# Side-chain swaps in a minibinder for a LytTR-type domain

The binder covered a surface of strand, helix and loops on an HTH LytTR-type domain-containing protein from the Terrabacteria group. Aromatic and aliphatic side chains lay there among lysines and accessible backbone groups. All structures and effects on binding described here were computed, not measured.

Target sequence: MNQRSYSMSFKLKFIHDETVEETEVIIRAKEQTEEINKILELLGGEKLSCQLLSDEQIIDMNDIIILSKSGRFISIKTINGQYVLSEPLYQVETKLNPTWFVKISQSEIVNLKYVKEWSFEGGGIIKIKMINGIKSYTSRRYTKHIKEILRGGKPLK

Starting binder, a helical design of 90 residues: SAREELRRRERDAFVVFAVRLTLFYAIEYEEWRGNRAEAEAAREERVRELRRLRREIRRRLEGDRGAPAEYAERLRELLRRIDELLEAEQ

Predicted complex (target, then binder):
Amino acid sequence: MNQRSYSMSFKLKFIHDETVEETEVIIRAKEQTEEINKILELLGGEKLSCQLLSDEQIIDMNDIIILSKSGRFISIKTINGQYVLSEPLYQVETKLNPTWFVKISQSEIVNLKYVKEWSFEGGGIIKIKMINGIKSYTSRRYTKHIKEILRGGKPLK
Amino acid sequence: SAREELRRRERDAFVVFAVRLTLFYAIEYEEWRGNRAEAEAAREERVRELRRLRREIRRRLEGDRGAPAEYAERLRELLRRIDELLEAEQ
């Protein structure tokens, strides 16, 4: 038997609030763990709950086009605008749907839902063009890993 | 509605699946061009799978009334990429 248990448990509160227009579920945690991802999925959401430097915002994962490292911050470009997070890219990566999001370099993760086209630039580099014109390049090291990641989504038959 | 959301999610999932498969075989083709040791069976499987995906995309474009225009456009873009790969295999 393989049991994935943490020492961590959830504190649950129900708050009666007649001012809300729809029911809210709020998860307060130090980081978004795999256990939290399972809860968010159960609640019907692929939404990424992210905090900006000065404001808390909920970013719908379905709207994310590309995530890019920008100094100590992460730029998240969506179909509706851009957000900045103070988390490291590797931490945000653990929160993303791995079927949809592919890391193409040490600094960038793309959502395959929004890939429009690609071209091979030589030297093992792939230029990836997103539906809104954003262009990104794989690193040489990542191109082979990208192929393996793509294979993991659906086996060849 | 919940039914409309399920349809949207299924369409999104198919787009992601189609992009994954098309890009995977595009990379495989580029590796084959640089190394001619690839087995003929692997090439034949690549062509078969791309043709199967092309048929399914065409079916969805013709049969999915009510699909958003952006979904249809994404599928047409994938068709173009698949046709380019299949032509390169000739």

The binder met the target through helices 1 and 3. Each variant was made from the current lead, initially the starting design, and compared with it.

## Arginine 8 to lysine

Swapping arginine 8 to lysine left predicted binding about the same, and the swap was not kept. Neither positive side chain made lasting contact with the target from this spot on helix 1.

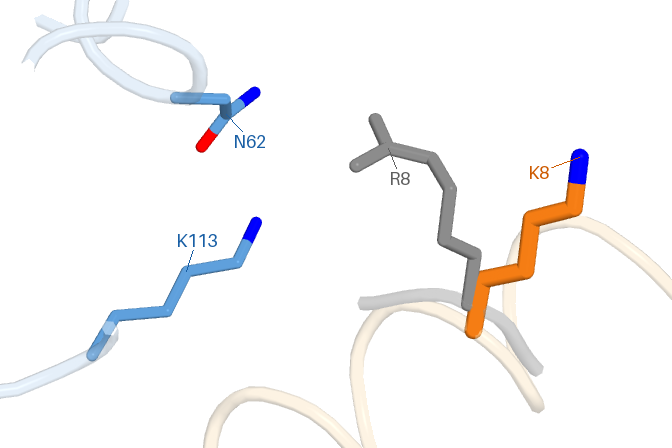
Arginine 8 to lysine, with the old side chain gray, the new one orange, and target Asn62 and Lys113 blue. Each close-up shows one of several predicted models, with close polar atoms joined by dashes; a bond that most other predictions lack is treated as absent in the text.

## Isoleucine 27 to glycine, glutamate 30 to aspartate

The calculation was indifferent to isoleucine 27 to glycine paired with glutamate 30 to aspartate, so the current lead stayed. On helix 1, Ile27 had rested against target Phe120, Ile126 and Lys147, and Glu30 against Phe120. Glycine only grazed Lys147, and aspartate had no steady partner. The contacts did not explain why these losses were tolerated.

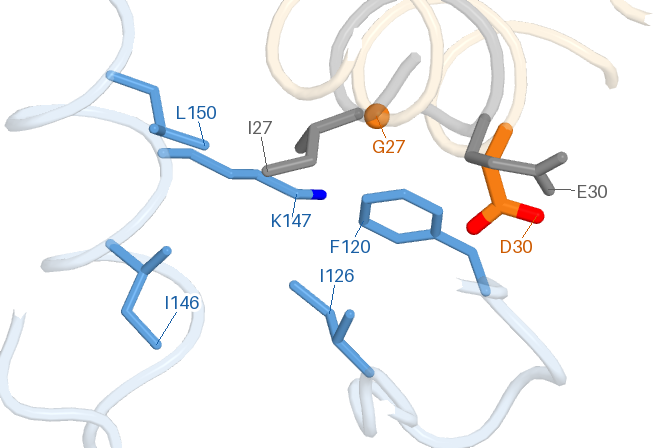
Isoleucine 27 to glycine and glutamate 30 to aspartate, with target Phe120, Ile126 and Lys147.

## Glycine 63 to asparagine

Changing glycine 63 to asparagine was favored by the calculation, and this variant became the current lead. Neither residue engaged the target from this helix 2 position, so the contacts offered no reason for the gain.

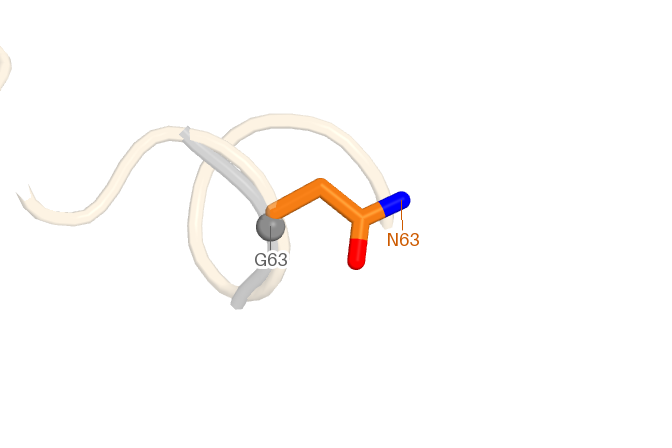
Glycine 63 to asparagine, with the old binder laid onto the new pose and no target residue close enough to draw.

## Valine 16 to methionine

With valine 16 to methionine, predicted binding was far weaker. Val16, on helix 1, had nestled among target Thr99, Trp100, Leu112 and Lys113. The variant could not be placed reliably on the target, perhaps because a longer side chain fitted this site poorly. Valine stayed.

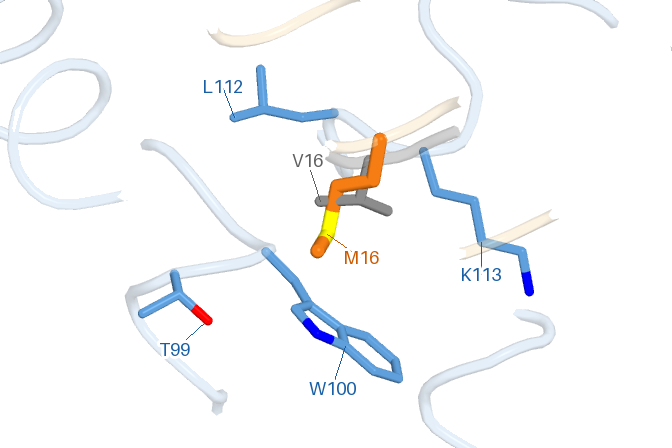
Valine 16 to methionine, with target Thr99, Trp100, Leu112 and Lys113.

## Valine 16 to leucine

Valine 16 to leucine was far inferior by the score and was dropped. Leucine still met target Thr99, Trp100 and Leu112 but lost Lys113, while binder Asp12 parted from target Trp100. Both side chains are hydrophobic, so valine's smaller size or its branching close to the backbone probably mattered.

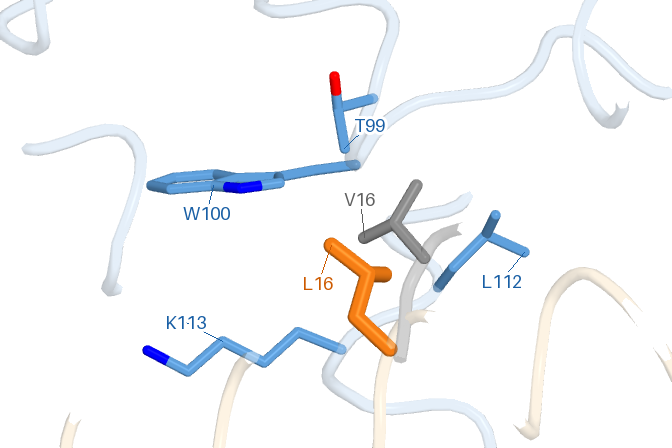
Valine 16 to leucine, with target Thr99, Trp100, Leu112 and Lys113.

## Threonine 22 to isoleucine, leucine 85 to lysine

Together, threonine 22 to isoleucine and leucine 85 to lysine weakened predicted binding, and neither was kept. Isoleucine lay against target Trp118 as threonine had, but binder Ala26 lost touch with that residue. Position 85, on helix 3, had no steady contact before or after. The cost could not be assigned to either swap alone.

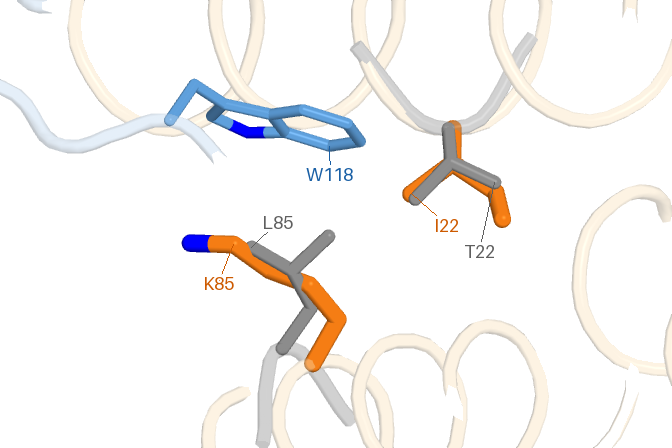
Threonine 22 to isoleucine and leucine 85 to lysine, with target Trp118.

## Phenylalanine 24 to asparagine

Phenylalanine 24 to asparagine was disfavored by the calculation and set aside. The helix 1 ring had covered target Lys147, Leu150 and Arg151. Asparagine kept the latter two and hydrogen-bonded to the Lys147 backbone, while binder Phe17 and Arg20 reached target Pro155 and Gly153, respectively. These additions apparently did not make up for the ring's broad nonpolar surface.

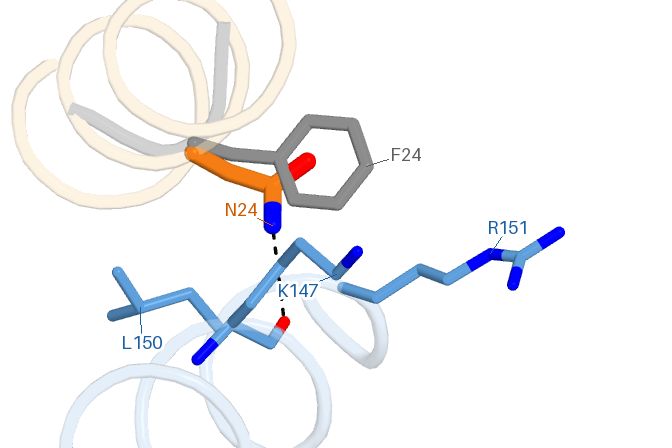
Phenylalanine 24 to asparagine, with target Lys147, Leu150 and Arg151.

## Aspartate 12 to glutamine, arginine 20 to leucine

Combining aspartate 12 to glutamine with arginine 20 to leucine made predicted binding much weaker, and both were discarded. On helix 1, Asp12 had formed a salt bridge with target Lys113, and Arg20 had hydrogen-bonded to the backbone of target Thr99, Ile149 and Leu150. No trustworthy arrangement emerged for the variant. Glutamine lacks the charge and leucine's side chain cannot donate hydrogen bonds, so either swap could have been responsible.

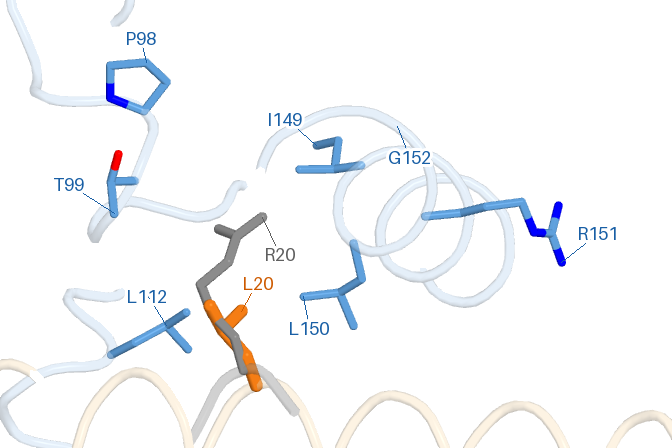
Arginine 20 to leucine, with target residues including Thr99, Leu112, Ile149 and Leu150.

## Valine 19 to leucine, glutamate 49 to leucine

The variant with valine 19 to leucine and glutamate 49 to leucine was superior by the score and became the current lead. On helix 1, Val19 had touched only target Leu112, whereas leucine also reached Val115 and Trp118. Position 49, on helix 2, merely brushed target Leu156 in both forms. Binder Phe17 also gained contact with target Lys154 and Pro155. Fuller hydrophobic packing at position 19 was a plausible cause, but the swaps were never separated.

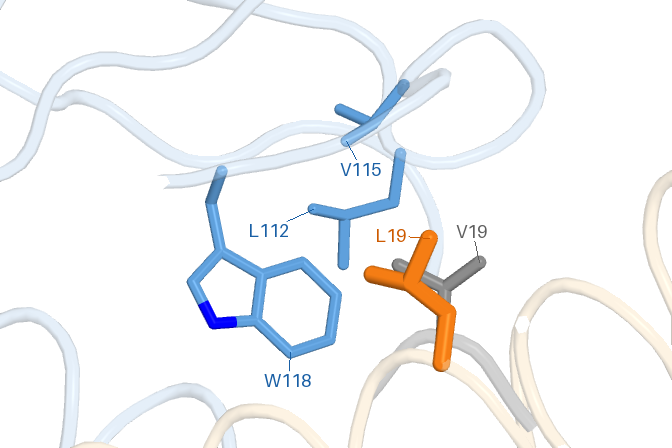
Valine 19 to leucine, with target Leu112, Val115 and Trp118.

## Arginine 81 to phenylalanine

Arginine 81 to phenylalanine was strongly disfavored by the calculation and was not adopted. From helix 3, Arg81 had leaned on target Trp118 and hydrogen-bonded to its backbone. The variant's placement was too uncertain to read contacts from, but a rigid ring may have been a poor substitute for a long, flexible, charged chain.

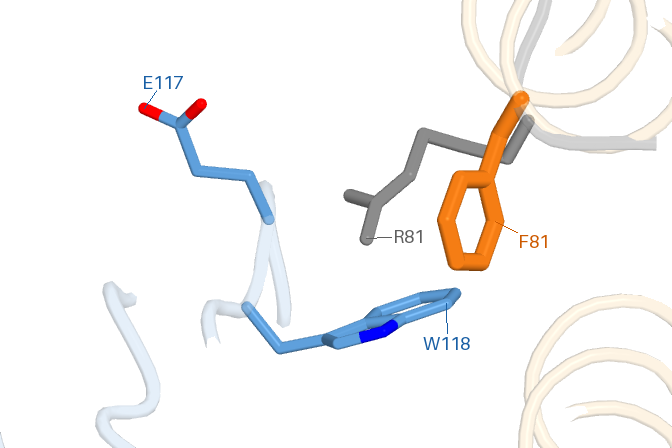
Arginine 81 to phenylalanine, laid onto the earlier design's pose, with target Glu117 and Trp118.

## Arginine 81 to methionine

Swapping arginine 81 to methionine gave weaker predicted binding, so arginine remained. Methionine touched target Glu117 and Trp118 without the backbone hydrogen bond, and the binder shifted. Among the changes, binder Thr22 gained a hydrogen bond to target Trp118, while binder Leu19 drew away from target Leu112 and Trp118. Length and flexibility alone seemed insufficient.

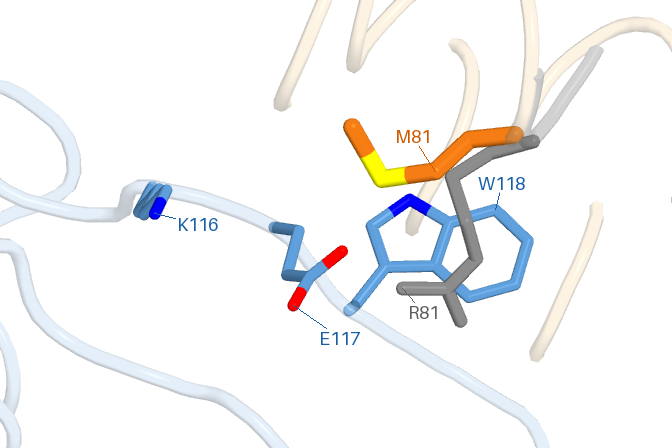
Arginine 81 to methionine, with the old binder laid onto the new pose beside target Lys116, Glu117 and Trp118.

## Valine 16 to phenylalanine

Valine 16 to phenylalanine proved much inferior by the score and was rejected. The ring kept target Leu112 and Lys113 but lost Thr99 and Trp100, and binder Asp12 lost its salt bridge to target Lys113. New contacts at binder Thr22 and Ile27 did not compensate. Like methionine and leucine, phenylalanine was probably too large here.

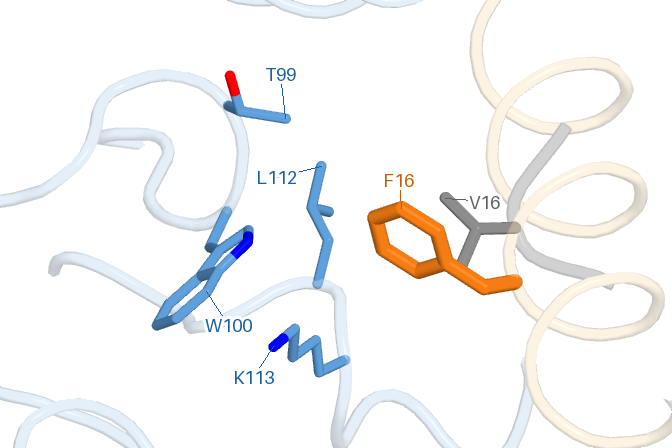
Valine 16 to phenylalanine, with target Thr99, Trp100, Leu112 and Lys113.

## Alanine 88 to leucine

Alanine 88 to leucine strengthened predicted binding and was carried into the current lead. Near the end of helix 3, alanine had made no steady contact, while leucine reached target Phe120, plausibly burying more of its ring. Elsewhere, binder Arg20 and Thr22 gained hydrogen bonds to the target's Pro98 backbone and Trp118, respectively. Some helix 1 packing lapsed, including that of Ile27 against target Phe120.

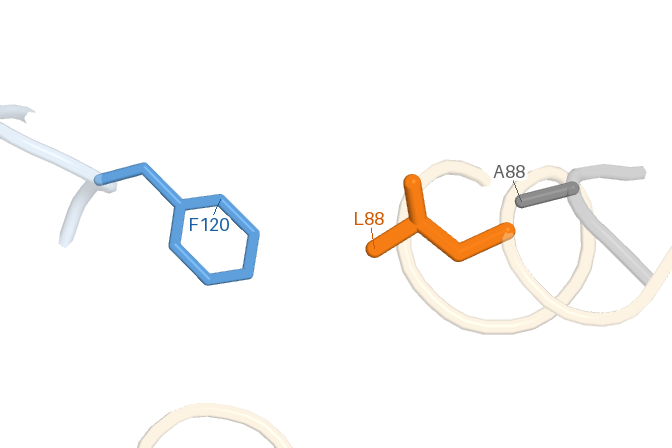
Alanine 88 to leucine, with target Phe120.

## Arginine 81 to isoleucine

With arginine 81 to isoleucine, predicted binding became far weaker, and the current lead stood. Both residues lay against target Trp118, and arginine no longer showed its backbone hydrogen bond, so the contacts left the drop unexplained. Losing a positive charge near target Glu117 may have contributed, as it may have with phenylalanine and methionine.

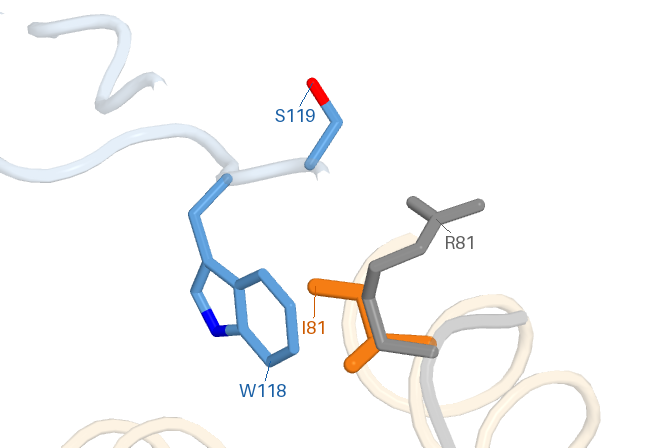
Arginine 81 to isoleucine, with target Trp118 and Ser119.

## Glutamate 70 to lysine

Glutamate 70 to lysine was about level by the score and was not retained. On helix 3, glutamate had only skimmed target Ile131, and lysine found no steady partner, suggesting that the sign of the charge mattered little here.

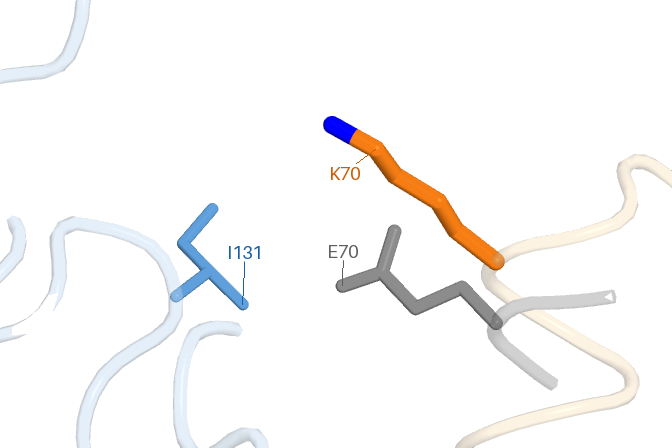
Glutamate 70 to lysine, with target Ile131.

## Glutamate 70 to tyrosine

Changing glutamate 70 to tyrosine was disfavored by the calculation, so glutamate stayed. Tyrosine made no lasting contact in place of the faint one with target Ile131, while binder Arg9 gained a hydrogen bond to the backbone of target Gly44. Neither change clearly accounted for the result.

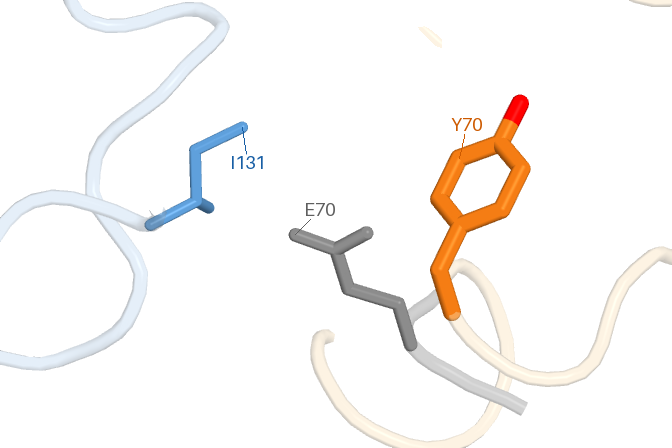
Glutamate 70 to tyrosine, with target Ile131.

## The final design and the target's preferences

The best design carried glycine 63 to asparagine, valine 19 to leucine, glutamate 49 to leucine and alanine 88 to leucine. It was far superior to the start by the score, and its interface was modelled with confidence.

Final sequence: SAREELRRRERDAFVVFALRLTLFYAIEYEEWRGNRAEAEAAREERVRLLRRLRREIRRRLENDRGAPAEYAERLRELLRRIDELLELEQ

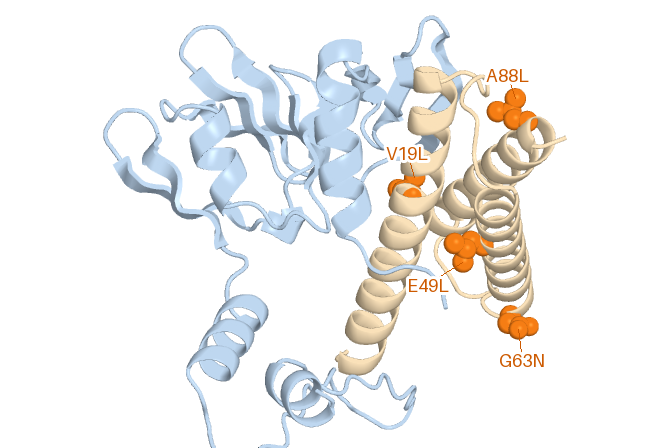
The whole final complex, with the target pale blue, the binder pale orange and side chains that differ from the start as orange spheres.

The predictions favored a hydrophobic face on binder helix 1: a compact valine at 16 against target Thr99, Trp100, Leu112 and Lys113, and phenylalanine at 24 over target Lys147 and Leu150. Leucine at 19, beside target Leu112 and Val115, was favored in company with leucine at 49. Binder Asp12 and Arg20, tested only together, were best kept, the former beside target Lys113 and the latter bonding to the target backbone. On helix 3, the preferred residues were arginine at 81 against target Trp118 and leucine at 88 against target Phe120. Asparagine at 63 was favored without any steady contact.

The predictions argued against larger side chains at binder position 16, a small polar one at 24, hydrophobic replacements at 81, tyrosine at 70, and isoleucine at 22 combined with lysine at 85.